# Mutating an antibody Fv against a Hymenobacter CAP domain

The target was a CAP domain-containing protein from Hymenobacter.

Target sequence: MKFLPLLVLVLFSTLTQASAPALTATRAAWTDVRATSTLLQQLNSYRRRSGLPPLVLSETACRAARLQAAYNLTHHTHGHYHPQYATPRERLMAVGHHFEKASGFVSYGFENCVRFRGMRAKDLRSIEEQILRAYQQSPKHNAALLDPNPTKVGIATLYDGDELQNSIVFCI

Starting heavy (HC) and light (LC) chains, each numbered sequentially: VH: EVQLQQSGTVLARPGASVKMSCEASGYNLTSNKMHWVKQRPGQGLEWIGAIDLSDGRTSYIQKFKGKAKLTAVTSTTSVYMELSSLTNEDSAVYYCTLYVEELDQGYWGQGTLVTVSA VL: EIVLTQSPVTLSVTPGDSVSLSCRASRDVPVFLHWFQQTSHESPRLLIKYISELDSGIPSRFSGSGSGTDFTLSINSVETEDFGMYFCQQTLGSAYTFGGGTKLEIK

Predicted complex (target, then binder):
């Protein structure tokens, strides 16, 4: 299976050089910043301007996105690595995603991931625009936004009071 | 707002079948799965299965394969569960439930009581 | 199928006490662990999703934590409306399961 391109780290940080926390047992739980509906609308507007059909939100694709975003946030890492579910396709399979059969496609999935550090609550006000712009400014991530093959999408955007992780899973 | 409205109480004899309904309203739910849960009097919750409202695909826990049958009307958000070959063990309240990712919230129906007695 | 074991089976407390309820999974369920409350003869309601995220309208005295196979629901300063049953649920894959429940009752 094809892997998505290398990790694209997009840092919007006013706090640099944070070491990986090794000792705190009181790390705050993450929250869902409820960005999915707005980000989907913006993504589909972008796709329409590029002559592409809209993507349909998939519950299982959202769960696959959350699996990766939560892993990245709790381990303060970024990218597509997961020790148990190595690929977006494997994450979709793990959550029971049913892949629609398309001409020539079986079991297709890929993802975009972005991490922001040093985010204060006020910085989240336009987070959907910030996420979309970050992907658009990266040629490989932009190609994923505009790929004509997927028909479905899943989105997860998680925040722990400092770090924000987004994952978008594109699939059939 | 999202509401799940279930059909009314059913009284049935052993060996019969019952079909109950769950109608979702207040949102476009065609990208969601409707789940069904059994609760016998004084007992815990048992997950029965789910139906994908977009294409009618179903999944069941092993115990309910062949016992429960989930169907949906693709032009509406109405879901049906049929229980076959009823026994006293099927006497329970049956709930429909779903989680809406776009609203970040879960919803439950009010439950349908099924009583099986000779 | 994934077995969820809840403990204790019953927890008797006075309003104002803080409590923790345990749920242990028979295998790793990543973030796919949720908590439900059922009070009286009403329908269950979702309290906490994905380990730690409060559902809409749930009071902040509820919190969830855990990872891997071990999960905890905490209630800070129990109120009278909190007495009832609490269930954990896993949603990994296509076959879900509930724990056996913990009854929170007034001492």
């Amino acid at each position: 299976m094809k892997f998505l391109p290398l990790l694209v780290l997009v840092l919007f940080s006013t706090l640099t050089q944070a070491s990986a926390p090794a000792l705190t047992a009181t790390r705050a739980a993450w929250t869902d910043v409820r960005a999915t509906s707005t980000l989907l609308q913006q993504l589909n507007s972008y796709r329409r301007r590029s002559g592409l059909p809209p993507l349909v939100l998939s519950e299982t694709a959202c769960r696959a996105a959350r699996l990766q975003a939560a892993y990245n946030l709790t381990h303060h890492t970024h990218g597509h690595y997961h020790p148990q579910y190595a690929t977006p396709r494997e994450r979709l399979m793990a959550v029971g995603h049913h892949f629609e059969k398309a001409s020539g496609f079986v079991s297709y999935g890929f993802e975009n991931c972005v991490r922001f550090r040093g985010m204060r609550a006020k910085d989240l006000r336009s987070i959907e625009e910030q996420i979309l712009r970050a992907y658009q400014q990266s040629p490989k991530h932009n190609a994923a936004l505009l790929d004509p093959n997927p028909t479905k999408v899943g989105i997860a955007t998680l925040y722990d009071g400092d770090e924000l992780q987004n994952s978008i899973v594109f699939c059939i | 707002e999202v509401q799940l409205q279930q059909s009314g109480t059913v009284l049935a004899r052993p060996g019969a079948s019952v079909k109950m309904s769950c109608e979702a309203s207040g949102y476009n739910l065609t990208s969601n799965k409707m789940h069904w849960v059994k609760q016998r009097p004084g007992q815990g919750l048992e997950w029965i299965g789910a139906i994908d409202l977009s294409d009618g695909r179903t999944s069941y826990i092993q115990k309910f394969k062949g016992k429960a049958k989930l169907t949906a009307v693709t032009s509406t958000t109405s879901v049906y569960m049929e229980l076959s070959s009823l026994t006293n063990e099927d006497s329970a309240v049956y709930y429909c439930t779903l989680y809406v990712e776009e609203l970040d919230q879960g919803y439950w129906g009010q439950g349908t009581l099924v009583t099986v007695s000779a | 199928e994934i077995v969820l074991t809840q403990s204790p089976v019953t927890l008797s407390v006075t309003p104002g006490d803080s409590v923790s309820l345990s749920c242990r999974a028979s295998r790793d369920v990543p973030v796919f662990l949720h908590w439900f409350q059922q009070t009286s003869h009403e329908s269950p309601r979702l309290l906490i999703k994905y380990i730690s995220e409060l559902d809409s309208g749930i009071p902040s005295r509820f919190s969830g934590s855990g990872s891997g196979t071990d999960f905890t629901l905490s209630i800070n300063s129990v109120e009278t409306e909190d007495f009832g049953m609490y269930f954990c649920q896993q949603t990994l894959g296509s076959a879900y399961t509930f724990g056996g429940g913990t009854k929170l009752e007034i001492k």

Every structure and every effect on binding described here was predicted by computer, not measured.

## The light chain against the target helix

Round 1 tested LC Y50M, replacing a CDR2 tyrosine that lay against R66 on a target helix. Predicted binding was much weaker than for the starting design, which remained the best design so far. The variant could not be placed reliably on the target. An aromatic ring offers arginine a flat surface to rest on, which flexible methionine probably could not replace.

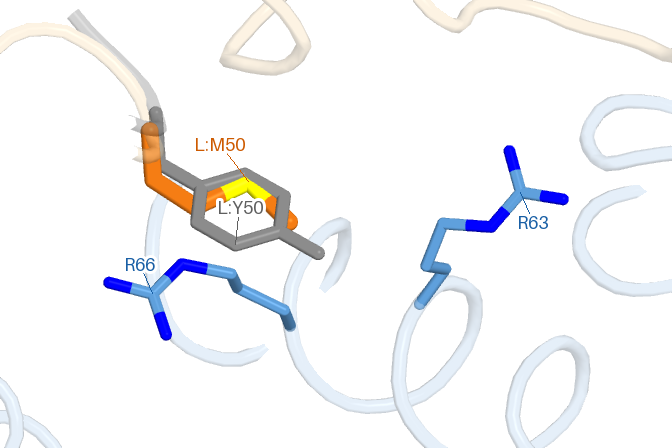
LC Y50M beside target R63 and R66, with the old side chain in gray, the new one in orange and target residues in blue. Throughout, dashed lines are the polar contacts of just the one model drawn; a bond that most other predictions lack is treated as absent in the text.

In round 2, LC F32N changed a CDR1 phenylalanine nestled among target R63, L67 and V95. This variant was predicted to bind far more weakly and was set aside. Its position on the target was uncertain, but small, polar asparagine seemed ill suited to covering two hydrophobic side chains and the aliphatic stem of an arginine.

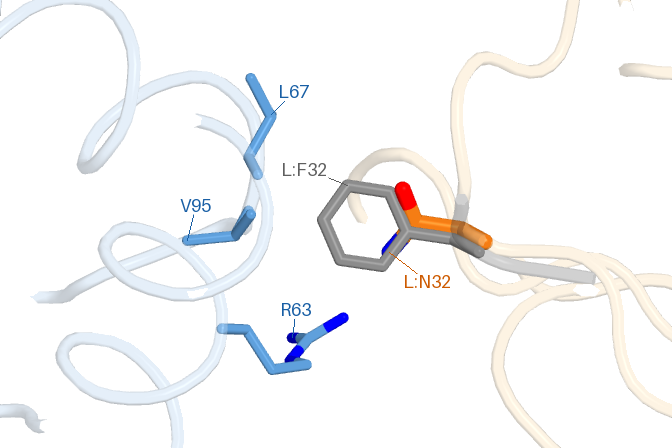
LC F32N, overlaid on the earlier design's pose, with target R63, L67 and V95.

## Light-chain positions facing the target loops

Round 3 combined LC D28N/S52D. LC D28 had only grazed target Q84, and LC S52 had similarly faint contact with target A29 and W30. The pair was computed to be strongly unfavorable and was dropped. No dependable binding arrangement emerged. A carboxylate beside a nonpolar patch may have been costly, although the two mutations could not be judged separately.

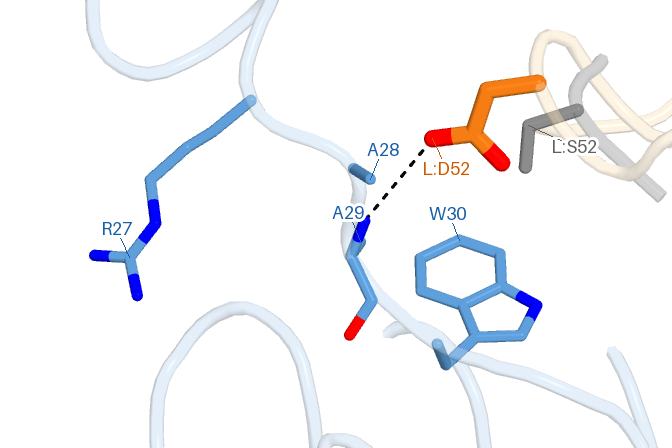
LC S52D near target R27, A28, A29 and W30.

Round 4 introduced LC P30Y, where the CDR1 proline rested on target Y85. Predicted binding was essentially unchanged, so the proline stayed. The tyrosine reached target L67, H82 and Q84 as well as Y85, and LC V31 gained contact with target R66. However, HC L103 lost its backbone hydrogen bond to target R34, so gains and losses may have canceled.

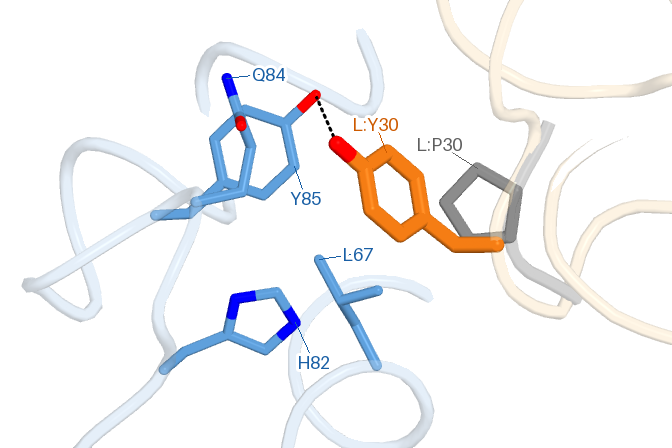
LC P30Y with target L67, H82, Q84 and Y85.

LC S52L, in round 5, returned to the serine at the edge of target A29 and W30. The variant was predicted to bind more tightly and became the best design so far. Leucine settled against target A28 and W30, probably burying nonpolar surface that serine was too short to cover. The gain came even though the HC L103 hydrogen bond was lost here too and some like charges drew closer.

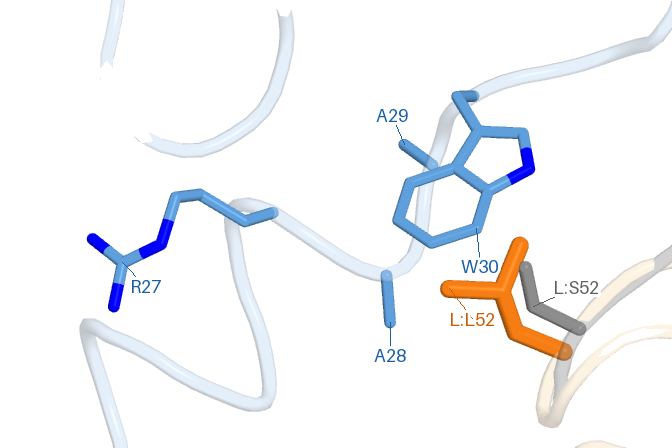
LC S52L beside target R27, A28, A29 and W30.

Round 6 added LC D28Q/T91E. In the best design so far, LC D28 just brushed target Q84, while LC T91 in CDR3 made marginal contact with target R63. The result was a far poorer predicted binder and was discarded. The complex was too uncertain to interpret. Glutamate might seem a natural partner for arginine, but it may have lacked room, or losing LC D28 may have mattered, as that residue also changed in round 3.

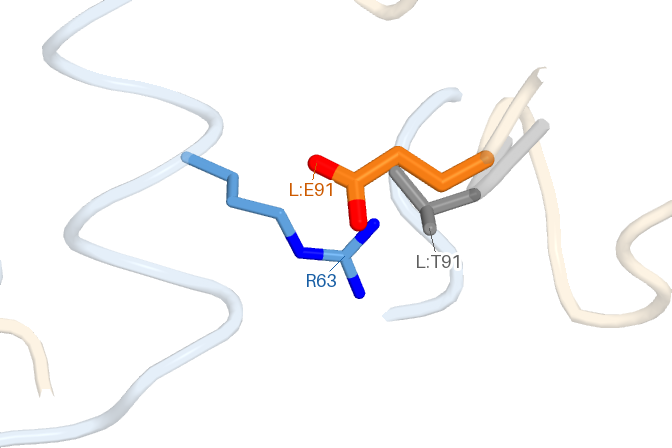
LC T91E next to target R63.

Round 7 tried LC P30Q at the proline lying on target Y85. Predicted binding stayed about level, and the mutation was not adopted. Glutamine preserved that contact and hydrogen-bonded to target H82 and Q84. Such bonds replace bonds to water, which may explain why they brought no clear benefit.

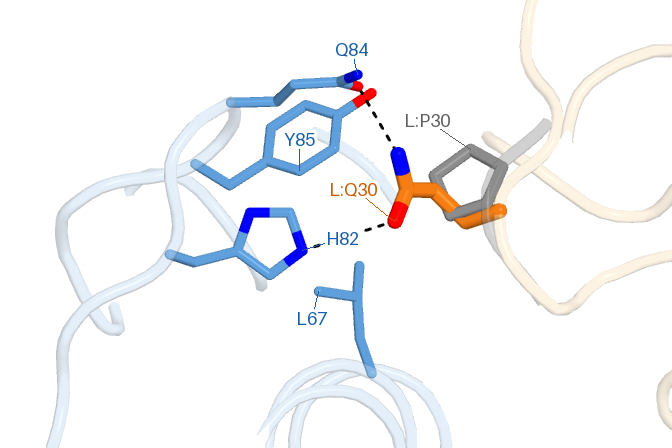
LC P30Q among target L67, H82, Q84 and Y85.

## The CDR3 loops and their light-chain neighbors

Round 8 paired HC E101T with LC S94N, both in CDR3 loops. HC E101 had pressed against target C62 and the like-charged E59, while LC S94 had scarcely reached target G96. Predicted binding was stronger, and both mutations were carried forward. Threonine kept the contact with target C62, and asparagine fitted more closely against target G96. Relief of charge repulsion and a snugger fit were both plausible causes, and neither mutation was tested alone.

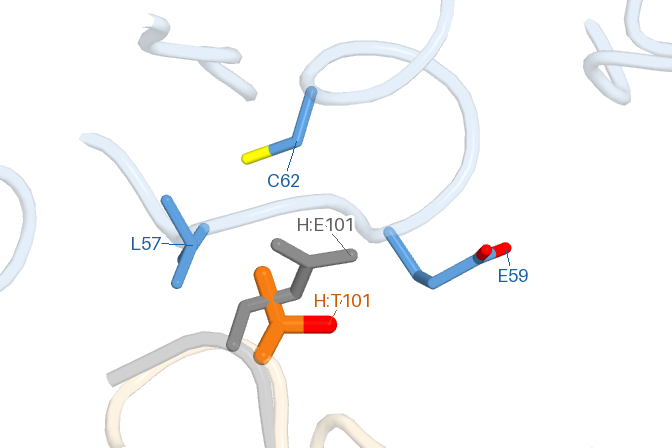
HC E101T with target L57, E59 and C62.

In round 9, LC V31W/L52M altered a valine touching target W30 and R66 and a leucine touching target A29 and W30. This combination was computed to be highly unfavorable and was not retained. The variant had no trustworthy pose. Tryptophan may have been too bulky for the valine's space between the target's loop and helix, though exchanging the leucine could also have contributed.

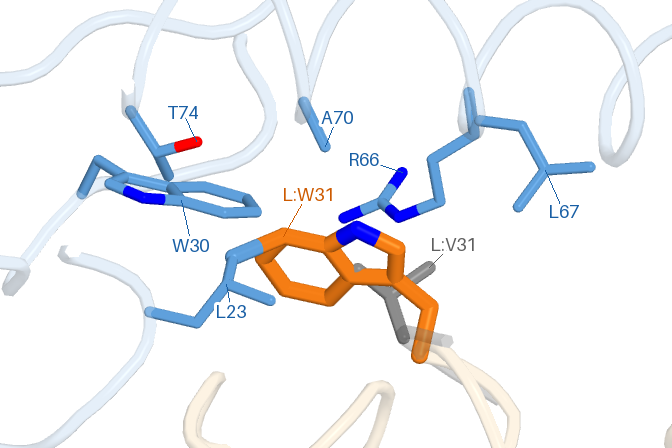
LC V31W amid target L23, W30, R66, L67, A70 and T74.

Round 10 enlarged two side chains through LC F32W/L92F. LC F32 sat against target R63, L67 and V95, and LC L92 lightly touched target R63, Y85 and A94. Predicted binding was far weaker, leaving the best design so far unchanged. Again no reliable complex was obtained. Two larger aromatics around the same arginine may have overcrowded the site.

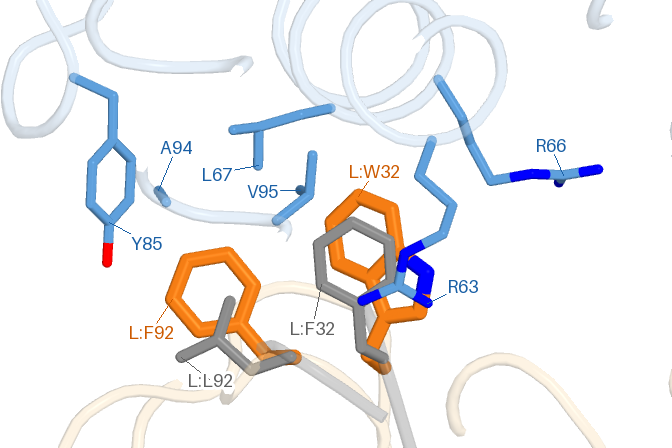
LC F32W/L92F with target R63, R66, L67, Y85, A94 and V95.

Round 11 tested LC F32Y/Y96W, changing the same phenylalanine and a CDR3 tyrosine that hydrogen-bonded to target R63. The variant was predicted to bind much more weakly and was rejected. LC Y32 hydrogen-bonded to the backbone of target R63 and still touched L67, but no longer V95. LC W96 made no lasting target contact. Either an added hydroxyl in a snug nonpolar site or the lost LC Y96 hydrogen bond could have been responsible, and new contacts elsewhere did not compensate.

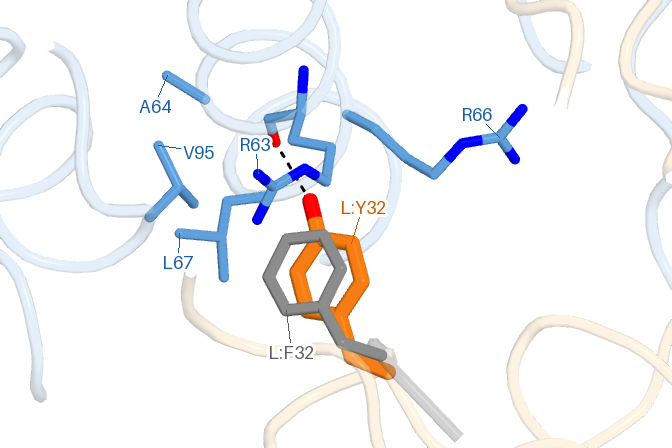
LC F32Y near target R63, A64, R66, L67 and V95.

## Light-chain CDR1 and the loop around target Q84

Round 12 combined HC G106L with LC P30Q. The CDR3 glycine had no persistent target contact, and the proline by then touched target L67 and Y85. The pair gave a better predicted binder and became the best design so far. LC Q30 again hydrogen-bonded to target H82 and Q84, while HC T101 shifted from target C62 to L57. HC L106 stayed clear of the target.

The contacts did not readily explain the gain, since LC P30Q alone had been neutral in an earlier background. The leucine may have acted indirectly by restricting its loop's shape.

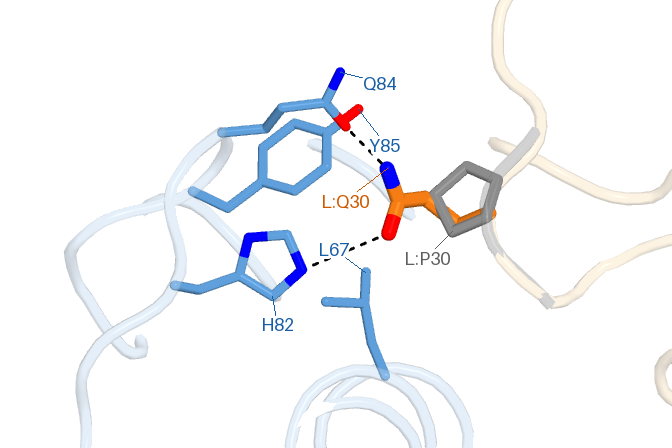
LC P30Q with target L67, H82, Q84 and Y85.

Round 13 brought LC R27Y/Y96W. LC R27 in CDR1 had no stable contact with the target, whereas LC Y96 hydrogen-bonded to target R63. Predicted binding was stronger, and both mutations were kept. LC Y27 hydrogen-bonded to target Q84 and Y85, and LC W96 again had no consistent contact. LC Q30 gained target L67 and LC F32 traded target V95 for R66, while HC D104 lost a salt bridge to target R34.

The new tyrosine's bonds were a plausible source of the gain, though it was not tested alone. Because LC Y96W was tolerated here, LC F32Y became the likelier cause of the round 11 result, allowing for the different backgrounds.

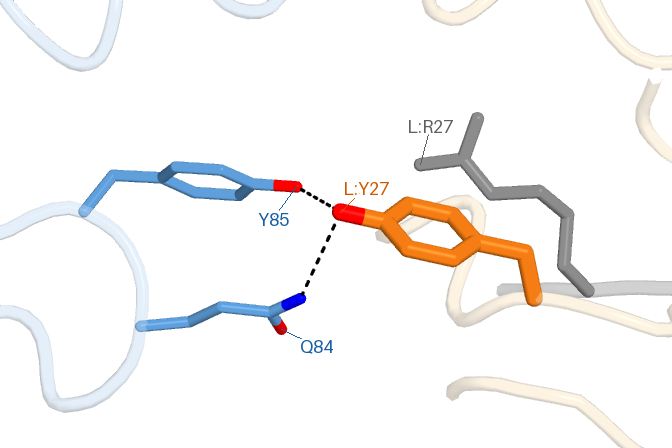
LC R27Y beside target Q84 and Y85.

## The margins of the interface

Round 14 restored two original serines with LC L52S/N94S. LC L52 lay against target L23, A28 and A29, and LC N94 hydrogen-bonded to target R63 and the backbone of G96. The reversion was computed to be unfavorable and was not kept. LC S52 only skimmed target A29, and LC S94 hardly reached V95 and G96. LC E53 also lost its packing against target W30, and LC G66 its backbone hydrogen bond to target L23. Serine seemed too short at these sites, although the loss could not be divided between them.

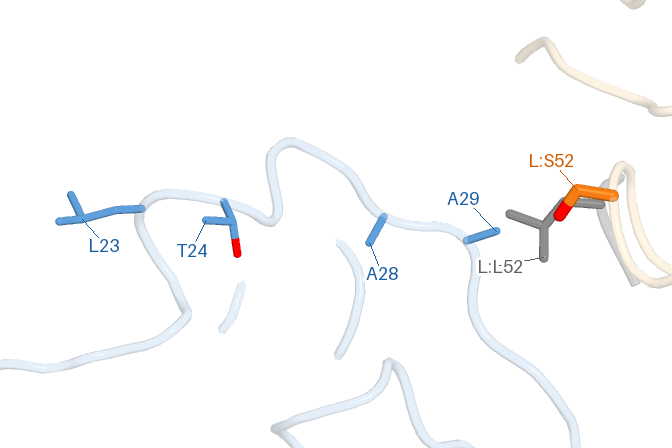
LC L52S near target L23, T24, A28 and A29.

Round 15 tested HC E102V, at a CDR3 glutamate leaning on target L57. Predicted binding hardly changed, and the glutamate was retained. Valine touched target S37 as well as L57, and LC L52 shifted from target A28 toward W30. The position appeared to need only modest packing, with charge mattering little.

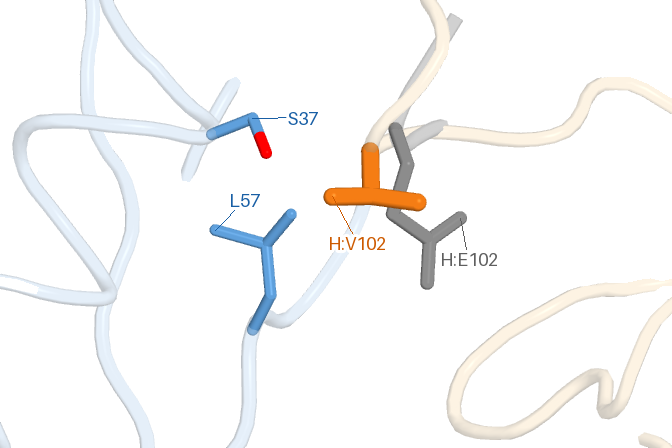
HC E102V with target S37 and L57.

## What this target wants from a binder

The overall best design came from round 13 and carried HC E101T/G106L and LC R27Y/P30Q/S52L/S94N/Y96W. It was predicted to bind far more tightly than the starting design, with a confidently modelled interface.

Its sequences were: VH: EVQLQQSGTVLARPGASVKMSCEASGYNLTSNKMHWVKQRPGQGLEWIGAIDLSDGRTSYIQKFKGKAKLTAVTSTTSVYMELSSLTNEDSAVYYCTLYVTELDQLYWGQGTLVTVSA VL: EIVLTQSPVTLSVTPGDSVSLSCRASYDVQVFLHWFQQTSHESPRLLIKYILELDSGIPSRFSGSGSGTDFTLSINSVETEDFGMYFCQQTLGNAWTFGGGTKLEIK

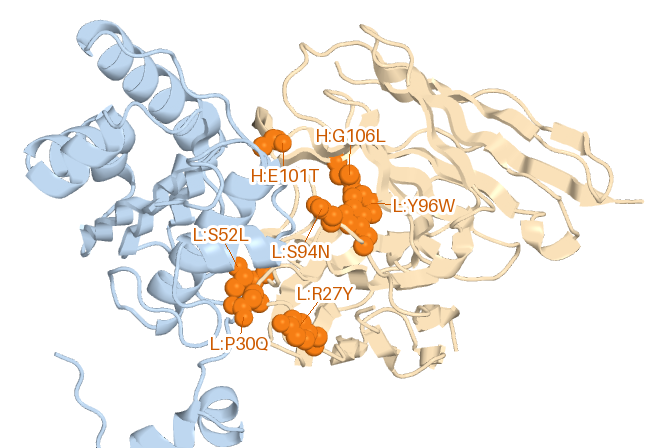
The whole final complex, with the target in pale blue, the binder in pale orange and side chains that differ from the start as orange spheres.

The predictions favored a light chain centered on the target helix bearing R63, R66 and L67, covered by phenylalanine at LC 32, tyrosine at LC 50 and a compact valine at LC 31. Target R63 was further held by the backbone of LC 91 to 93 and by asparagine at LC 94, while HC D104 formed a salt bridge with target R66.

Around that core, the predictions favored leucine at LC 52 against target L23, A28 and A29, the only gain traced to a single mutation. With less certainty, they favored hydrogen-bonding side chains at LC 27 and 30 facing target H82, Q84 and Y85, and a small neutral residue at HC 101 beside target E59. HC 102 accepted either glutamate or valine.

The predictions argued most directly against LC Y50M and F32N, and every variant that replaced LC F32 fared much worse. Paired mutations also cast doubt on extra bulk at LC 31 and 92, acidic residues at LC 52 and 91, and replacing LC D28. Additional contacts alone often left predicted binding unchanged, so the favored approach was to preserve the aromatic core and extend its edges with chemistry matched to each neighboring patch.